Designing a minibinder against 15-hydroxyprostaglandin dehydrogenase

The target, 15-hydroxyprostaglandin dehydrogenase [NAD(+)] from Schizaphis graminum: MDLVGKIAVITGGTKGIGLAVAKDLIQNGASRVIISGRDIWEGGKALKILTDMIDNKDGNQKAIYVPTDVTSEEELRELFDYTATNMGGLDILVNSAAILNESSMWRRMVDTNVVKFYLIKIFV

The starting design, a 92-residue minibinder: MKKIDIEKVGDVLQKIKIEAHKNTEDPIFREIVKIVAKLIKIAVRLLSKGKTPQEVVEAFRKNGLEKLFELIEKSGNKKLIELGKELKKLVN

The two are predicted to dock like this:
Amino acid sequence: MDLVGKIAVITGGTKGIGLAVAKDLIQNGASRVIISGRDIWEGGKALKILTDMIDNKDGNQKAIYVPTDVTSEEELRELFDYTATNMGGLDILVNSAAILNESSMWRRMVDTNVVKFYLIKIFV
Amino acid sequence: MKKIDIEKVGDVLQKIKIEAHKNTEDPIFREIVKIVAKLIKIAVRLLSKGKTPQEVVEAFRKNGLEKLFELIEKSGNKKLIELGKELKKLVN
Repeated sequence: MDLVGKIAVITGGTKGIGLAVAKDLIQNGASRVIISGRDIWEGGKALKILTDMIDNKDGNQKAIYVPTDVTSEEELRELFDYTATNMGGLDILVNSAAILNESSMWRRMVDTNVVKFYLIKIFV
Repeated sequence: MKKIDIEKVGDVLQKIKIEAHKNTEDPIFREIVKIVAKLIKIAVRLLSKGKTPQEVVEAFRKNGLEKLFELIEKSGNKKLIELGKELKKLVN
């Protein structure tokens, strides 16, 4: 699978299955992989892991950690809006915390065409 | 009025976080990690609301940017000091 140029956000991507998915996205060429979570120490560990996987001589790939309380609809909205408007879009959303599968935030993102994506639900 | 490359500011902040995270038993490095995380969260919040890069940097100054520079110098870490100089240039 070739994800070159794709921009992804992984809610709860700082450890476990979410981090494993983030690694796979990078290995498949995703241009930006944003992981989120409120534990800044787990976030820093994950950020280093993902960044070490990138041979970034020409700046084609970046791993990004944004401190985010994934139980906060406001903080998730801020994260998604930031990504969509400041990184050139949001193509892939991975919900490793399950909070988004019934959230009005998810439906709004889809209904407004902000996100062109493969939706991946991960039950926690 | 200066032009601020906010994407590059973000890149440098992420690099500072990675480098500081290598030595989190040291209180100086731990505090650097905390301030950088706060600044990233502030930037995401403000940029999501359509604020300008200049407004983001002003918020950084109110939320520990100068303290971050002080701690980076106190760290004695050559890589952090280089990154701190780069950040100063970008936000100047």

All structures and outcomes described here are computed predictions, not laboratory measurements.

The site spans two target helices and the strands beside them. One helix presents I40, W41, G44, L47, K48 and T51. The other presents the acidic E75, E78 and D81 and the aromatic Y82. The strands contribute R32, K62 and the stretch from I64 to P67.

In the starting design, binder helix 1 runs from target R32 and K62 toward W41. Binder helix 2 starts at target W41 and crosses P67 to reach E78 and Y82. Each variant is made from the best design so far and compared with it.

1. Q14Y replaces a glutamine in binder helix 1 that lies against target L47 and I64 and hydrogen-bonds to the backbone of Y65. The predicted effect is strongly negative. No reliable bound arrangement emerges, so new contacts cannot be assigned. The rigid tyrosine ring probably cannot reproduce the amide's hydrogen bond in the same space.

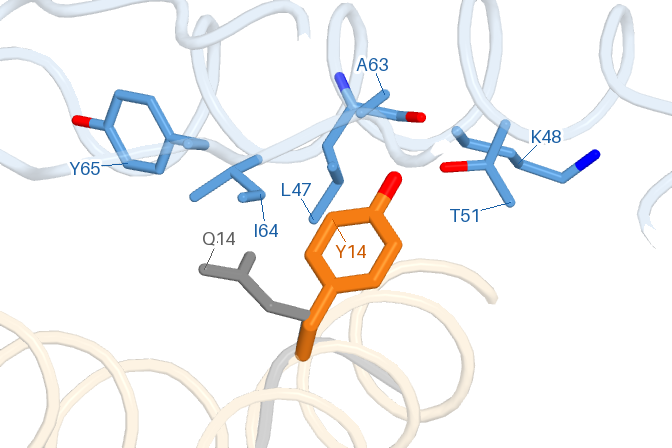
Binder Q14Y overlaid on the earlier pose, with the old side chain gray, the new one orange, and target L47, K48, T51, A63, I64 and Y65 blue. The close-ups each come from a single predicted structure, whose polar contacts are dashed; the discussion ignores those that don't recur across predictions.

2. Binder R30, in helix 2, rests against target W41, and R30I makes it shorter, branched and nonpolar. This is predicted to impair binding. The isoleucine still touches the tryptophan, but binder K34 no longer does. Arginine's reach and charge may suit the aromatic ring better than hydrophobicity alone.

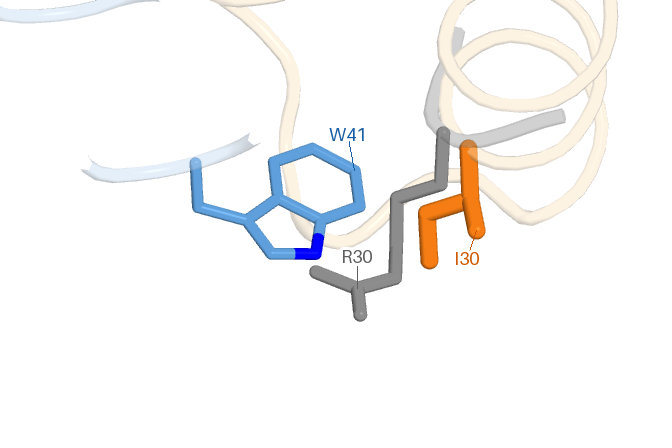
Binder R30I beside target W41.

3. V33L lengthens another side chain of binder helix 2 that contacts target W41. The variant is predicted to impair binding severely. Leucine keeps the contact, but binder H21 loses its hydrogen bond to the backbone of target W41. The extra bulk may shift the local fit enough to break a bond made from the neighboring helix.

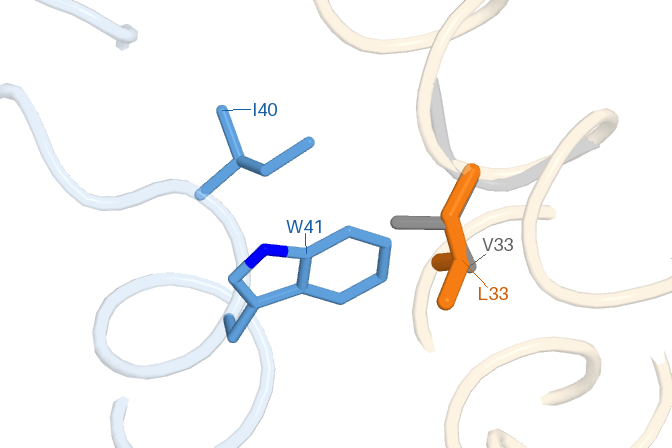
Binder V33L with target I40 and W41.

4. Q14M puts a flexible, nonpolar chain where the binder's glutamine touches target L47 and I64 and bonds to the Y65 backbone. The predicted effect is large and negative, and the binder cannot be placed with confidence. Methionine is close to glutamine in size, so this result and Q14Y together suggest that the amide itself matters.

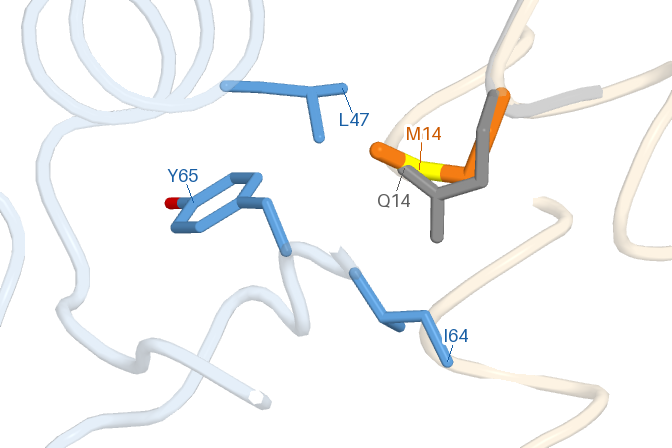
Binder Q14M superimposed on the earlier pose, with target L47, I64 and Y65.

5. In binder helix 2, R45 lies against target E78 and forms a salt bridge with it. R45Q shortens the side chain and removes its charge. It is predicted to impair binding greatly, leaving the complex uncertain. A likely reason is the loss of a positive charge facing the target's acidic patch.

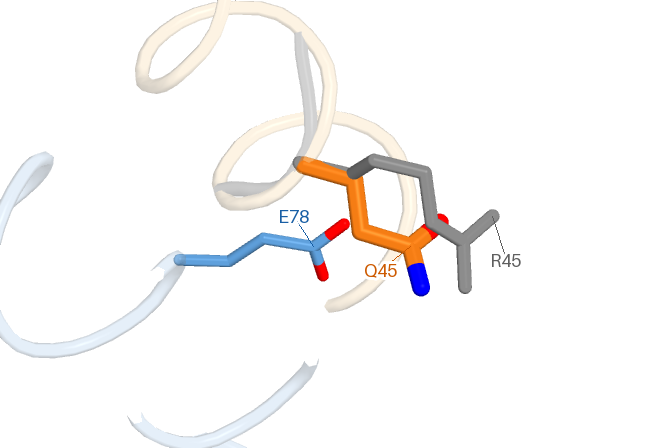
Binder R45Q laid over the earlier pose, next to target E78.

6. I18K introduces a charge in binder helix 1, where isoleucine nestles among target L47, K48 and T51. The predicted effect is sharply negative, with no dependable placement of the binder. Lysine would probably have to shed water in a largely nonpolar pocket, and target K48 may also repel it.

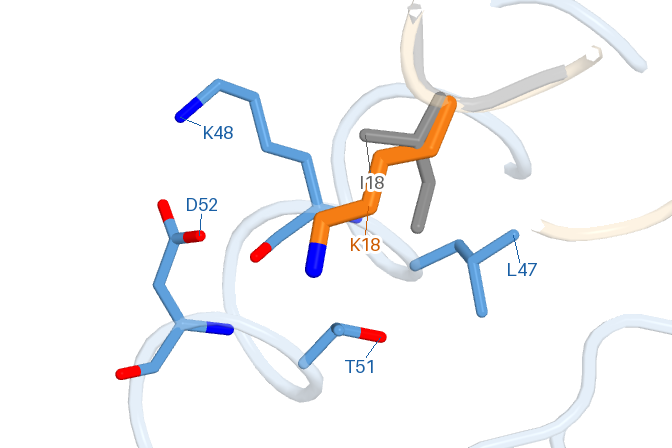
Binder I18K overlaid on the earlier pose, with target L47, K48, T51 and D52.

7. Binder H21, in helix 1, hydrogen-bonds to the backbone of target W41 and touches W41, G44 and K45. H21N exchanges its ring for a smaller amide. The substitution is predicted to improve binding and is carried forward. Asparagine keeps the hydrogen bond and the contacts with target W41 and G44, though not K45, while binder V33 gains a contact with target I40. The smaller group may let the helices settle closer together.

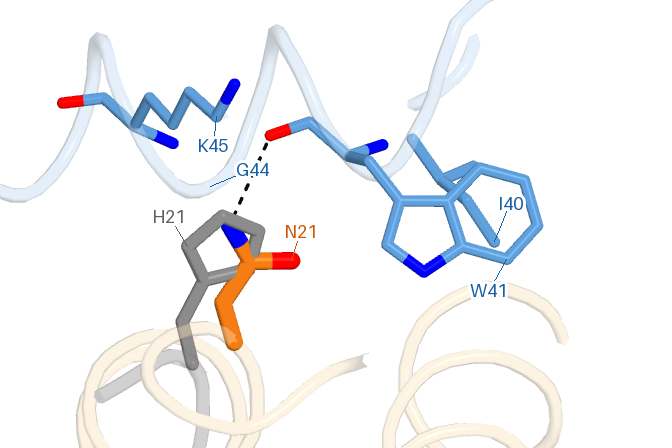
Binder H21N among target I40, W41, G44 and K45.

8. L47F places an aromatic ring in binder helix 2, where leucine leans on target Y82. Relative to the H21N design, the predicted effect is strongly negative. No trustworthy complex is available to explain why, but phenylalanine may be too broad and rigid for the space beside the tyrosine.

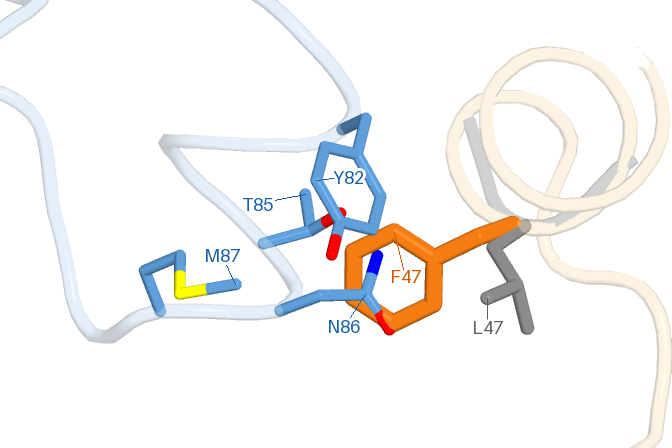
Binder L47F superimposed on the earlier pose, with target Y82, T85, N86 and M87.

9. R30F swaps the binder arginine that touches target W41 for phenylalanine. The variant is predicted to impair binding severely, and its position on the target is unresolved. Both nonpolar replacements tried here fare worse than arginine, which suggests that its charge or flexible reach is useful.

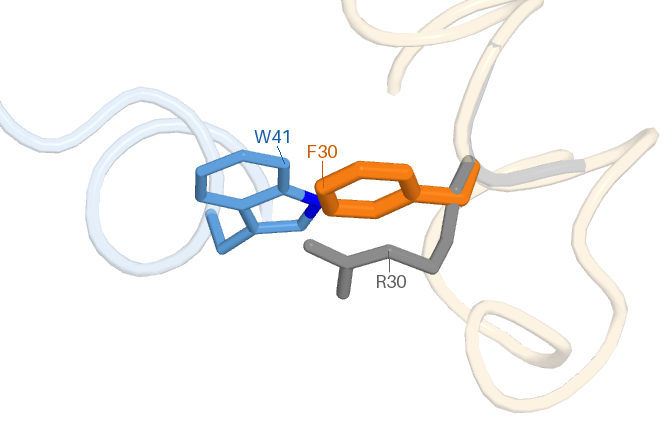
Binder R30F laid over the earlier pose, beside target W41.

10. V44A trims a valine in binder helix 2 that fits against target V66 and Y82. A large negative effect is predicted, without a convincing bound arrangement. The valine spans a target strand and helix, and removing two methyl groups probably leaves a gap in this hydrophobic contact.

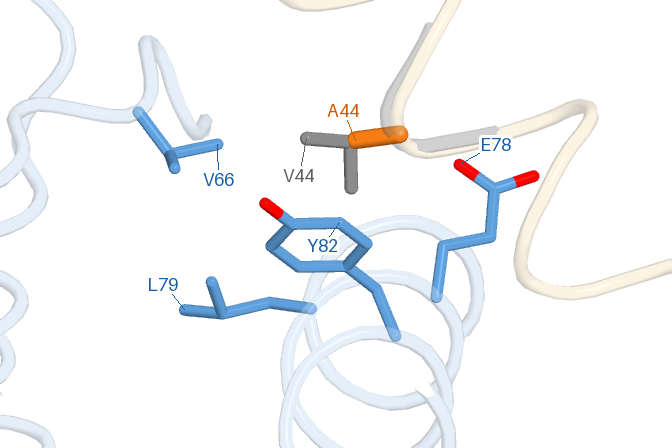
Binder V44A overlaid on the earlier pose, with target V66, E78, L79 and Y82.

11. Binder A43, in helix 2, makes no consistent contact with the target, and A43K gives it a long, charged side chain. The predicted effect is positive, so the best design so far now carries H21N and A43K. The lysine hydrogen-bonds to target Y82. Its length seems to add an interaction that alanine cannot reach, without displacing existing ones.

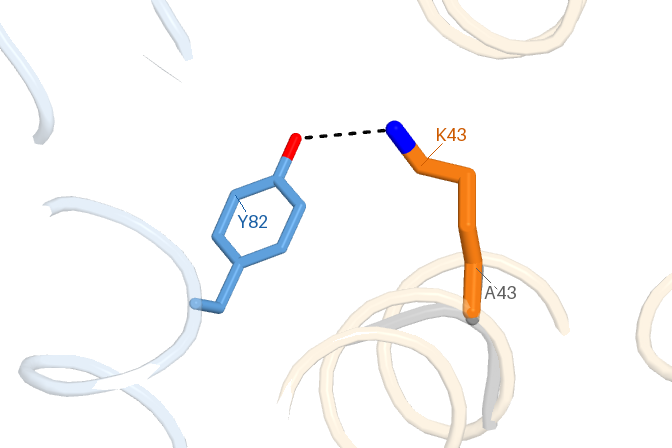
Binder A43K with target Y82.

12. R45K exchanges one positive side chain for another. In the best design so far, binder R45 touches target E78, though without the starting design's salt bridge. Predicted binding is essentially unchanged, and arginine stays. Lysine makes the same contact. Set beside R45Q, which was made in an earlier design, this suggests that a long, positive side chain matters more than arginine specifically.

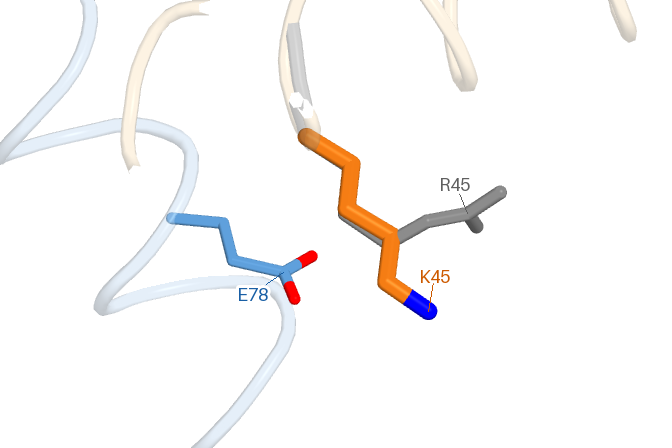
Binder R45K next to target E78.

13. K74E reverses a charge in binder helix 4, at a position with no persistent target contact. The predicted effect is about neutral, and the substitution is not kept. Glutamate also stays clear of the target, which probably explains why the charge matters so little.

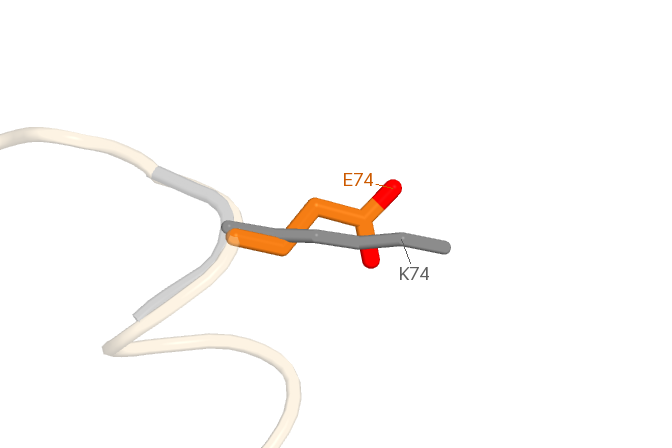
Binder K74E, with no target residue near enough to draw.

14. Binder S48, in helix 2, sits among target E78, D81 and Y82, and S48W installs the largest side chain there. This is predicted to impair binding greatly. Tryptophan touches target E78 and D81 and even hydrogen-bonds to D81, but it loses the Y82 contact, and binder K49 loses its salt bridge to target E78. One new bond apparently cannot repay the disturbance around it.

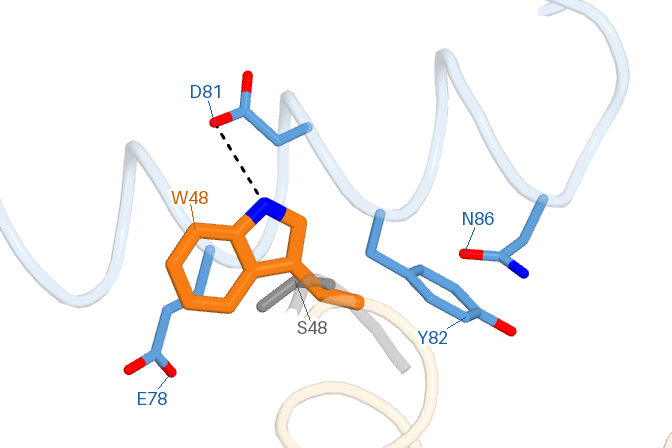
Binder S48W with target E78, D81, Y82 and N86.

15. E7M removes the charge from a glutamate in binder helix 1 that forms a salt bridge with target K62. Little change in binding is predicted, and glutamate is retained. Methionine gives up the salt bridge and settles against target M87. The two interactions may be of similar value, or this peripheral position may contribute little.

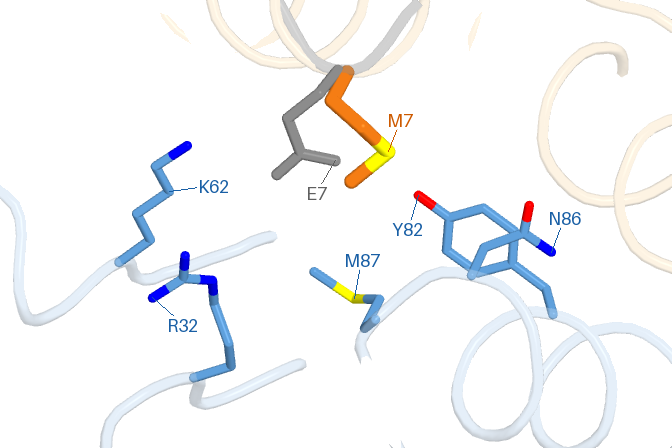
Binder E7M with target R32, K62, Y82, N86 and M87.

16. K22M replaces a lysine in binder helix 1 that lies alongside target K48. Predicted binding stays about the same, so the lysine remains. Methionine preserves the contact, which suggests that it depends on the nonpolar stretch that both side chains offer.

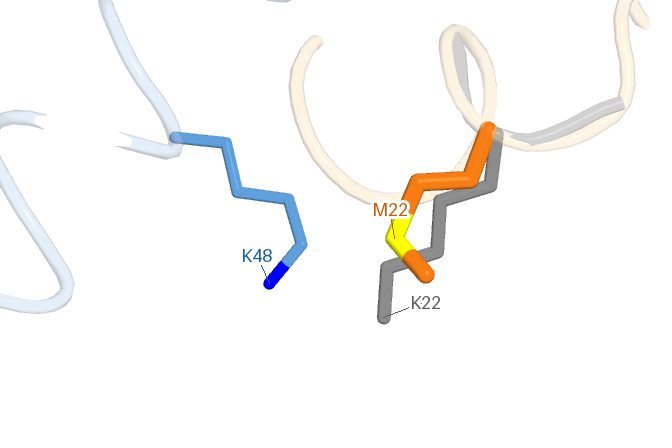
Binder K22M beside target K48.

The best design overall carries H21N and A43K. Together they are predicted to improve binding greatly over the start, and the interface is modelled with confidence.

The final sequence: MKKIDIEKVGDVLQKIKIEANKNTEDPIFREIVKIVAKLIKIKVRLLSKGKTPQEVVEAFRKNGLEKLFELIEKSGNKKLIELGKELKKLVN

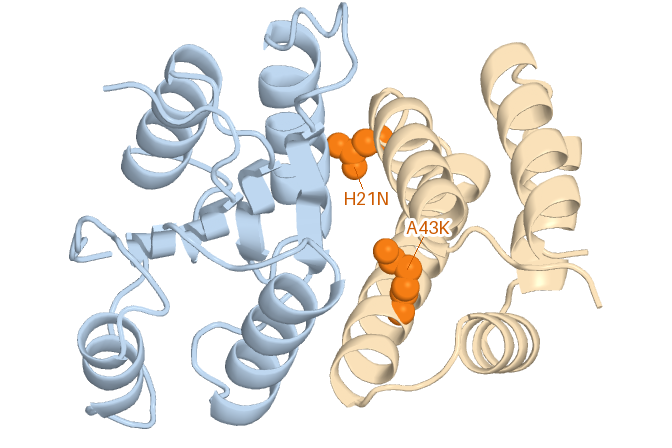
The whole final complex, with the target pale blue, the binder pale orange, and the substituted binder side chains N21 and K43 as orange spheres.

Along binder helix 1, the predictions favor amides that hydrogen-bond to the target backbone: glutamine at 14 for target Y65, and the compact asparagine at 21 for target W41. Between them, they prefer nonpolar isoleucine to lysine at 18, against target L47, K48 and T51.

Along binder helix 2, they favor arginine at 30 and valine at 33 around target W41. Target Y82 is best served by moderately sized aliphatic residues, binder V44 and L47, together with a small residue at 48 and a lysine reaching in from 43 to hydrogen-bond. Opposite target E78, position 45 accepts either arginine or lysine. Binder K41 and K49 also form salt bridges to this acidic patch, though no variant tests them. Binder positions 7, 22 and 74 each tolerate the one substitution tried.

The predictions argue against adding bulk at binder positions 33, 47 and 48, shrinking 44, removing the amide at 14, placing lysine at 18, or removing the positive charge at 30 or 45. They favor preserving the close fit and backbone hydrogen bonds, and adding contacts from positions that do not yet reach the target.